# Side-chain replacements in a nanobody against a Campylobacter phosphopantetheinyl transferase

A phenylalanine on a helix of the target, a 4'-phosphopantetheinyl transferase superfamily protein from Campylobacter, lies where the binding loops of a designed nanobody (VHH) converge. Other hydrophobic side chains surround it, bordered by lysines and an arginine. All structures and outcomes below come from computer modelling, so they are plausible predictions that no experiment has checked.

Target sequence: MKVVLLKTLRYKPGLKIAFKRLDKKDKNRVKRSPNLLDNPNFIASRILKKQVRSKRVCISHKDGFCVLACSAKNLGVDVEALKDRDFDKFAQICFTDTEKEFLKNSCEKKLDFYKIFTTKEALIKCRNLTFADFKKVSFFDKGFIKTHFLKDDFMITLVLSTR

Starting nanobody: QVQLVETGGGLVQAGGSLRLSCAASGNTSRIFVTGWYRQAPGKQRELVAAIYIDGSIKYADSVQGRFTISRDNAKNAVYLQMNSLTPEDTAVYFCNANKLSRSRWMELYSYWGQGTQVTVSS

Backbone model:
């Protein structure tokens, strides 16, 4: 049985994390860049990290909204704010032919764009790939469980390998 | 913040060959695709060949088998080898690169070279 823990946190003014509560790696980062203690994404992500003990953690954040997922198996998570943009221009350059056709025929183009995009990003994380593989991975790739959540105008996508 | 410089254009007889070069400079990180477009007088600019960051390649049907795109990552250069040229290949050839912004995720920035004239005489 695959068990996935998913946690979210939206940064709000007044949230803080104390320097002394950071691990050694993050203490060194803050010493080099003290403004990190005021960074919404850093604060939210480190608060979430302290709530879990798992070694297999994937974090994504956008605009002060942070998502943490963990499991005993390889997984990927991605979060994006639902914003209007030229979806067809981006897809024409960066999506596979199958994904472009799916988007062209979509009745919910904005939502389907973000489902495709966040799935491709989550797949890259799940498979330990890089940005260079973005066009090659596909929303339609088999062998993965793909789950989409909407929260506070954010698309959250979780990908878990079925192996 | 990316500059593209084309070289290698010129006059060539039908059946001949040319090799175009596109050198990229500036902040070339996150370039997702680099390619060649061409525009003949009175026509729309059309894709000729593109090479993606993952190494995959796309050709226009009209040049398939005659043109070869290649990349040298050490030199930040992309090449177009054009063989078996015909007068219909006469055009201005433009190098194009599309880069993903790190600070504005999902924004594409498109960069163009100045163009280089290729003229194929019969």
């Amino acid at each position: 049985m695959k068990v996935v823990l998913l946690k979210t946190l939206r940064y709000k003014p007044g949230l803080k994390i104390a320097f002394k509560r950071l691990d050694k790696k993050d203490k060194n980062r803050v010493k080099r860049s003290p403004n990190l203690l005021d960074n919404p994404n850093f604060i939210a992500s480190r608060i979430l990290k302290k709530q879990v003990r798992s070694k297999r953690v994937c974090i994504s954040h956008k605009d002060g909204f942070c998502v943490l997922a963990c499991s005993a198996k390889n997984l990927g998570v991605d979060v994006e704010a639902l914003k209007d943009r030229d979806f067809d221009k981006f897809a024409q350059i960066c999506f596979t032919d199958t994904e472009k056709e799916f988007l062209k025929n979509s009745c919910e183009k904005k939502l389907d764009f973000y489902k495709i995009f966040t799935t491709k990003e989550a797949l890259i994380k799940c498979r330990n790939l890089t940005f260079a593989d973005f066009k090659k991975v596909s929303f339609f790739d088999k062998g993965f469980i793909k789950t989409h959540f909407l929260k506070d105008d954010f698309m959250i996508t979780l990908v878990l390998s079925t192996r | 913040q990316v500059q593209l410089v084309e070289t290698g254009g010129g006059l060539v007889q039908a059946g001949g060959s040319l090799r175009l070069s596109c050198a990229a400079s500036g902040n070339t990180s996150r370039i997702f695709v680099t390619g060649w477009y061409r525009q003949a007088p009175g026509k729309q600019r059309e894709l000729v060949a593109a090479i993606y960051i993952d190494g995959s390649i796309k050709y226009a049907d009209s040049v398939q088998g005659r043109f070869t795109i290649s990349r040298d990552n050490a030199k930040n250069a992309v090449y177009l080898q054009m063989n078996s040229l015909t007068p219909e290949d006469t055009a201005v050839y433009f190098c194009n690169a599309n880069k993903l912004s790190r600070s504005r995720w999902m924004e594409l920035y498109s960069y163009w070279g100045q163009g280089t004239q290729v003229t194929v005489s019969s």

Residues are numbered sequentially along each chain, without an antibody numbering scheme. The phenylalanine is target F131. In the nanobody's first loop, CDR1, R30 rests on it, while F32 touches target I93, C94, F131, F134 and K135. In CDR2, Y52 lies against target K135, I53 against F131 and A132, and D54 against K136. In CDR3, L100 meets target F90 and F131, M106 reaches R85, F113 and F117, and L108 covers F90, I93 and C94.

Each variant is made from the running best and compared with it, beginning with this design.

## F32K

Replacing binder F32 with lysine is predicted to diminish binding. The original CDR1 ring sits among target I93, C94, F131, F134 and K135, whereas the lysine variant has no reliable bound arrangement. A flexible, charged side chain probably suits this largely nonpolar patch poorly. F32 stays.

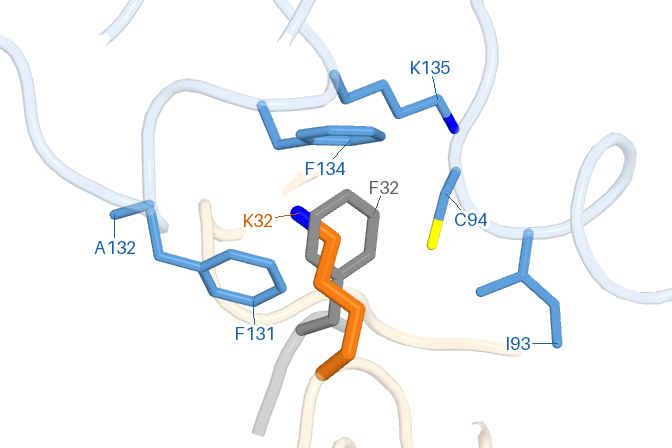
F32K beside target I93, C94, F131, F134 and K135, with the old side chain gray, the new one orange and target residues blue. Only one of the repeated predictions is pictured each time, with dashes for its possible hydrogen bonds; the description keeps to bonds found in a majority of the models.

## N98Y

Predicted affinity is higher with N98Y. The asparagine in CDR3 only grazes target I93, but tyrosine lies against both I93 and K89. Its broad ring plausibly covers more of their hydrocarbon surface, outweighing a lost contact between binder F32 and target K135. This variant becomes the running best.

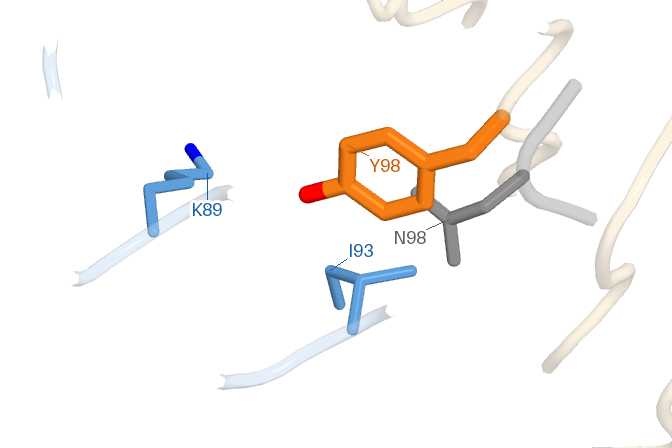
N98Y with target K89 and I93.

## K58R/R104H

Together, K58R and R104H leave predicted affinity about the same. In CDR2, K58 scarcely reaches target Q92; arginine forms a salt bridge with target D97 but also approaches the positive charge of target K100. In CDR3, histidine removes the proximity of R104 to the similarly charged target K83 and finds no lasting partner. These effects may cancel, or each may be small. Neither replacement is kept.

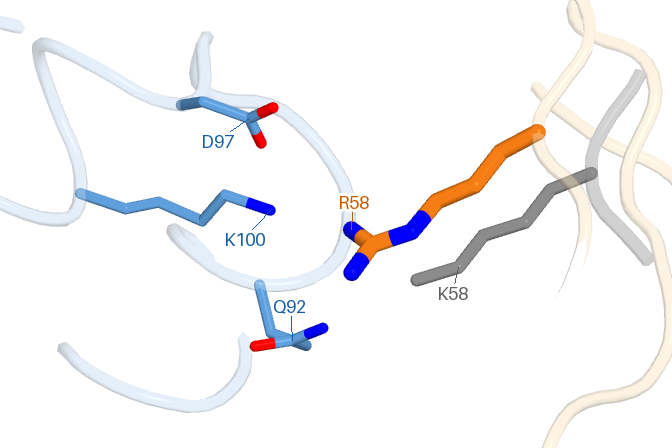
K58R with target Q92, D97 and K100.

## I31W

I31W lowers predicted affinity. This CDR1 isoleucine has no persistent contact with the target, and the tryptophan variant cannot be placed with confidence, so the contacts do not explain the loss. The bulky ring might disturb the loop that presents binder F32. The running best retains I31.

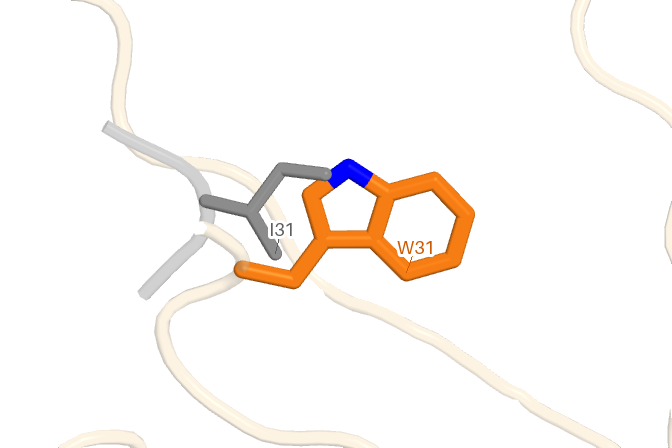
I31W, with no target residue near enough to be drawn.

## V33I

V33I is predicted to diminish binding sharply. The CDR1 valine makes only glancing contact with target I93, yet adding one methylene group leaves the complex without a dependable structure. The position may have little spare room, although its contacts cannot establish that. Valine is retained.

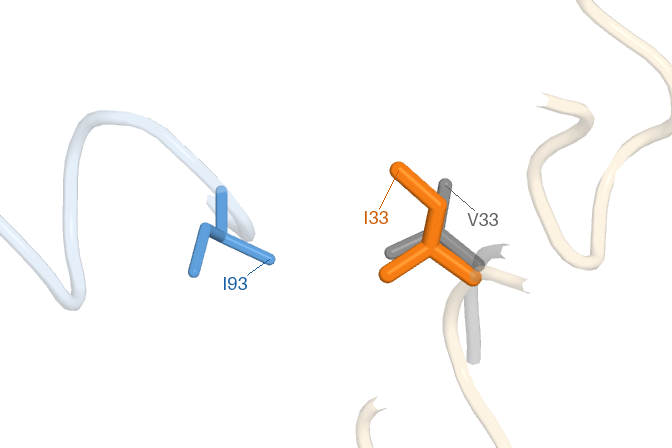
V33I beside target I93.

## R104D

The charge reversal R104D is predicted to boost binding. Arginine at this CDR3 position lies near target K83, where like charges repel, while aspartate forms a salt bridge with target R85. Exchanging repulsion for attraction appears to outweigh the loss of binder L100's contact with target F90 and of a backbone hydrogen bond between binder M106 and target R85. R104D joins N98Y in the running best.

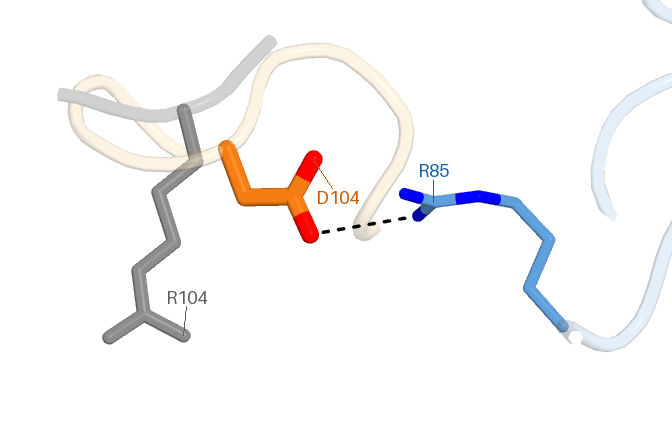
R104D with target R85, the old binder laid onto the new pose.

## I53L/K58V/D104Q/M106L

Predicted affinity is much lower with I53L/K58V/D104Q/M106L. Binder L53 still touches target F131 and A132, and V58 removes the charge near target K100. Q104 trades the salt bridge with target R85 for a backbone hydrogen bond to target K62. L106 keeps target F90, F113 and F117 and makes a backbone hydrogen bond to R85, but no longer packs against E80, R85 or Y114.

Elsewhere, binder Y52 gains hydrogen bonds to target K135 and the I93 backbone, and binder L100 regains target F90. New contacts alone are therefore a poor guide. The lost salt bridge may contribute to the decline, but no replacement is isolated here, and the set is discarded.

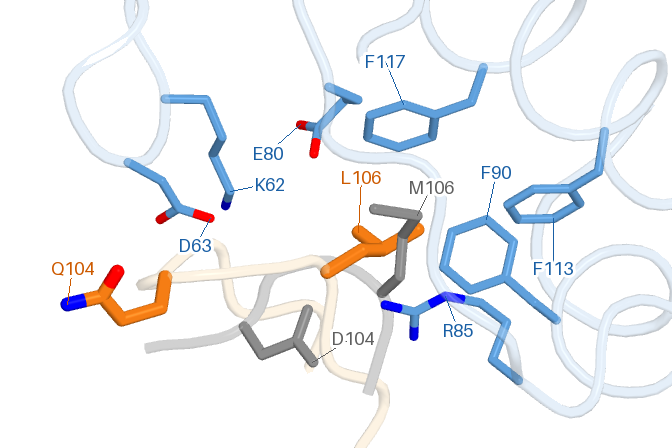
M106L and D104Q with target K62, E80, R85, F90, F113 and F117.

## Y52E/D54Y/D104Y/M106F

Combining Y52E, D54Y, D104Y and M106F causes a large drop in predicted affinity. In the running best, Y52 and D54 rest on target K135 and K136, D104 pairs with target R85, and M106 nestles among target E80, R85, F90, F113, Y114 and F117. The variant has no trustworthy bound structure, so the loss could arise in CDR2, CDR3 or both. Nothing is carried forward.

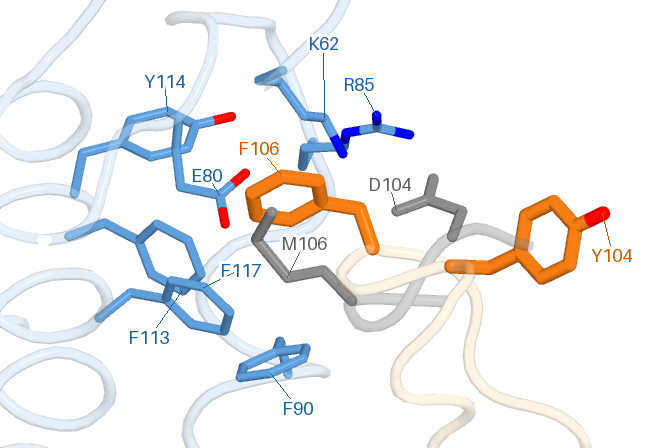
M106F and D104Y among target K62, E80, R85, F90, F113, Y114 and F117.

## Y52N

With Y52N, predicted affinity is lower. Tyrosine lies against target K135, whereas asparagine forms a hydrogen bond to it. Lysine has a long hydrocarbon stem beneath its charged tip, and covering that stem with a ring may be worth more than an exposed hydrogen bond that competes with water. Y52 remains.

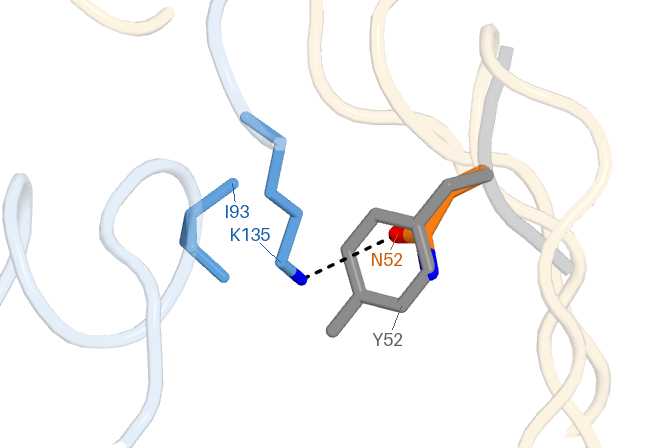
Y52N with target I93 and K135.

## K58V

On its own, K58V makes little difference to predicted binding. Valine removes the positive charge near target K100 and makes no stable contact, while binder Y52 gains a hydrogen bond to the backbone of target I93. Position 58 seems tolerant, which suggests that the other replacements account for the decline with I53L/K58V/D104Q/M106L. The running best keeps K58.

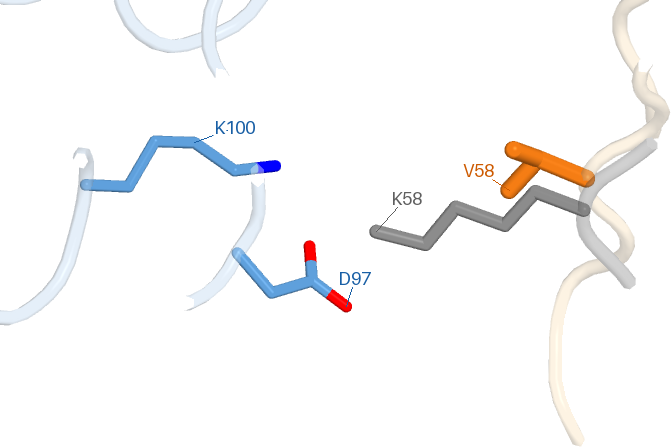
K58V with target D97 and K100.

## Y52K/D104R

Y52K/D104R is predicted to diminish binding greatly. It removes both the ring against target K135 and the salt bridge with target R85, and no convincing complex emerges. Both new side chains bring positive charge toward positive parts of the target, so repulsion is a reasonable explanation, though their shares are unknown. The pair is dropped.

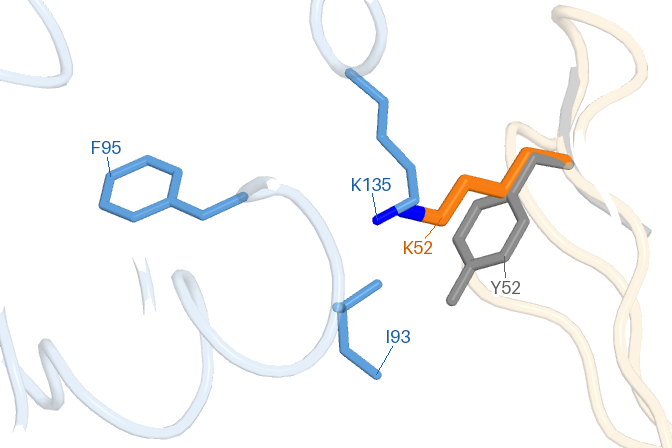
Y52K with target I93, F95 and K135, the variant laid onto the earlier design's pose.

## Y52Q

Predicted affinity falls steeply with Y52Q. Tyrosine's contact with target K135 gives way to an uncertain binding arrangement. As with asparagine, a polar amide seems a poor substitute for the ring, although the contacts do not show why glutamine costs more. Tyrosine again stays.

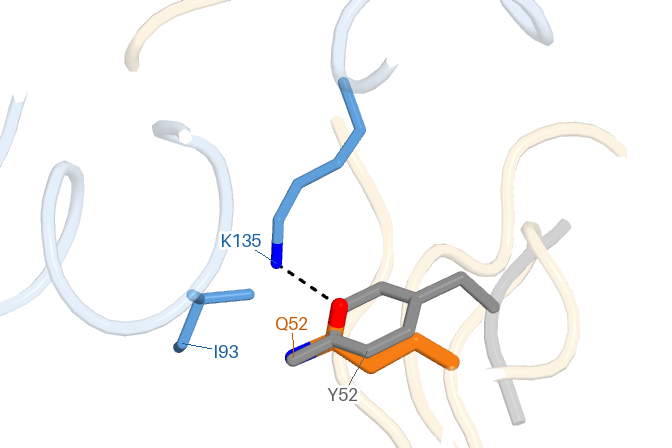
Y52Q with target I93 and K135.

## S56H

S56H is expected to diminish binding. Serine and histidine at this CDR2 position both merely brush target K135. The differences lie elsewhere: binder F32 loses target I93 and binder D54 loses target K136, although Y52 gains a hydrogen bond to the target I93 backbone. The larger side chain may shift how the loops settle. S56 is kept.

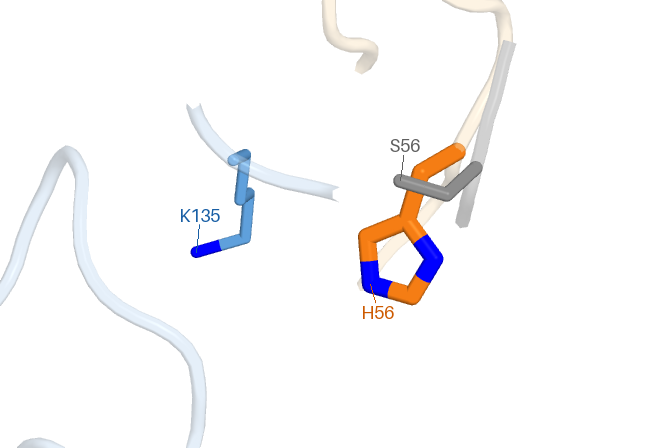
S56H beside target K135.

## F32V/K58Y/M106W/E107Y

The variant F32V/K58Y/M106W/E107Y has far lower predicted affinity. It shrinks binder F32, which touches target I93, C94 and F134, and enlarges M106 within the target's aromatic cluster. Tyrosines replace the more peripheral K58, near target K100, and E107, at the fringe of target R85. A cavity at position 32 or crowding at 106 is conceivable, but the modelled complex is too uncertain to tell. None is adopted.

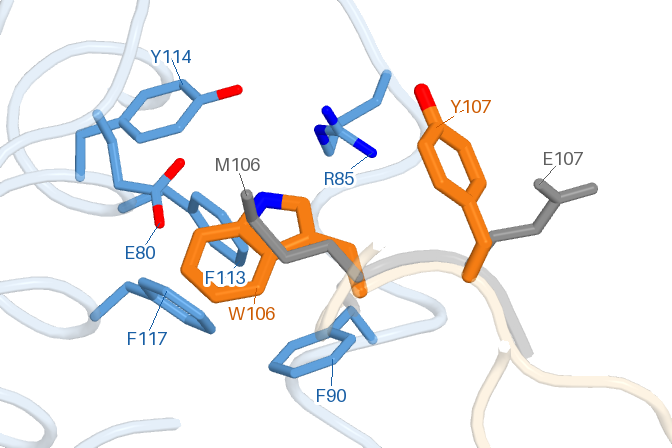
M106W and E107Y with target E80, R85, F90, F113, Y114 and F117, the variant laid onto the earlier design's pose.

## R30G/Y52K/I53T/D54F

A large loss of predicted affinity follows R30G/Y52K/I53T/D54F. Binder R30 only skims target F131 in the running best, but Y52, I53 and D54 together cover target F131, A132, K135 and K136. The variant cannot be positioned reliably. Losing the ring at 52 fits the earlier declines, though the other replacements may also matter. The running best is unchanged.

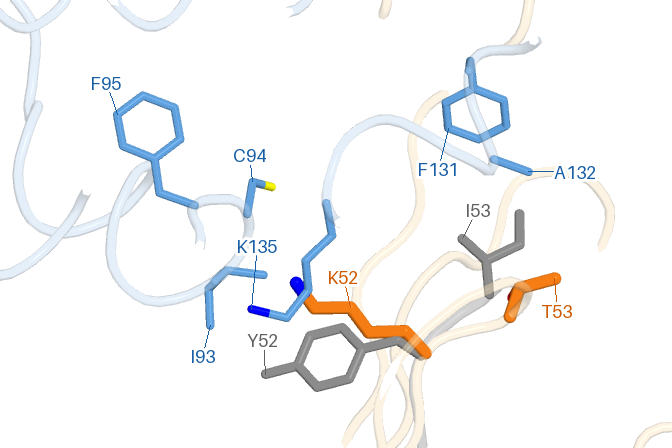
Y52K and I53T with target I93, C94, F95, F131, A132 and K135, the variant laid onto the earlier design's pose.

## Y52W/M106L

Y52W/M106L is predicted to boost binding. Tryptophan preserves an aromatic face against target K135 and adds a hydrogen bond to the backbone of target I93. Leucine keeps methionine's contacts with target E80, R85, F90, F113 and F117, giving up Y114. Binder D104 also gains a salt bridge with target K62, while coming near the negative charge of target E80.

Both replacements conserve the chemical character of their positions, which may explain why they fit, but neither can be credited separately. Both enter the running best.

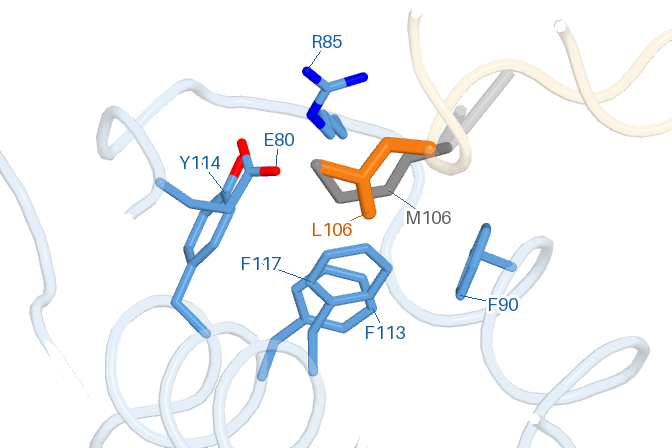
M106L among target E80, R85, F90, F113, Y114 and F117.

## I53V/L100F/S103R/S110E

Predicted affinity is higher with I53V/L100F/S103R/S110E. Binder V53 maintains the contacts with target F131 and A132. In CDR3, L100 touches only target F131, whereas phenylalanine spans F90, C94, F131 and F134. Neither serine has a regular partner; R103 still has none, but E110 forms a salt bridge with target K89. Binder L108 also picks up contact with target C94.

Fuller hydrophobic packing and the new charge pair are plausible contributors, although neither is tested alone. The whole set is kept.

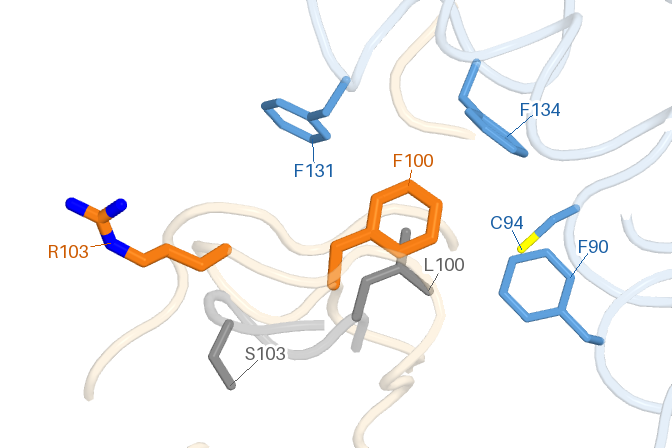
L100F and S103R with target F90, C94, F131 and F134.

## Y52W/I53V/N98Y/L100F/S103R/R104D/M106L/S110E

These accumulated replacements give the best design overall, with a confidently modelled interface and much higher predicted affinity than the starting nanobody.

Final sequence: QVQLVETGGGLVQAGGSLRLSCAASGNTSRIFVTGWYRQAPGKQRELVAAIWVDGSIKYADSVQGRFTISRDNAKNAVYLQMNSLTPEDTAVYFCNAYKFSRRDWLELYEYWGQGTQVTVSS

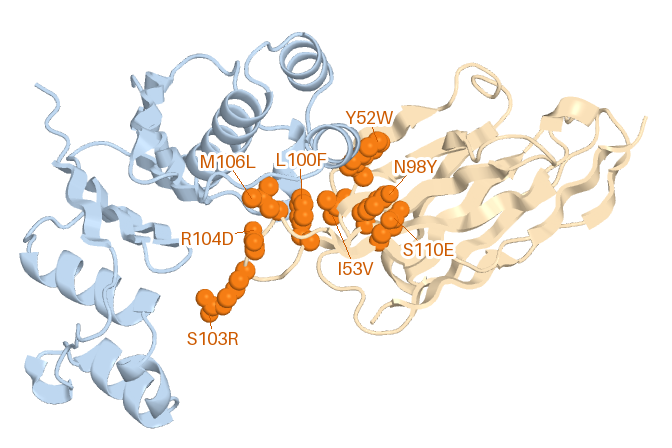
The final complex, with the target pale blue, the binder pale orange and side chains that differ from the start as orange spheres.

## What this target wants from a binder

The predictions favor hydrophobic coverage of the helical surface formed by target F90, I93, C94, F131 and F134. Aromatic side chains at binder positions 32, 98 and 100 supply it, alongside aliphatic ones at 53 and 108. Binder W105, which is never varied, lies against target F117, E121, I124, F131 and F134. Leucine or methionine at binder 106 fits beside target F113 and F117. At binder 52, the preference is for a large aromatic ring against target K135.

Around this core, the predictions favor acidic side chains facing the target's basic residues. Binder D104 pairs with target R85 or, in the final design, K62. Binder E110 pairs with target K89, though it is assessed only in combination. Position 58 appears to matter little.

The replacements to avoid, on these predictions, are lysine at binder 32, nonaromatic polar residues at 52 and arginine at 104. Aromatic residues at 106 are doubtful, having appeared only in unfavorable combinations. Added bulk at 31, 33 or 56 also lowers predicted affinity, even though these positions make little or no contact with the target.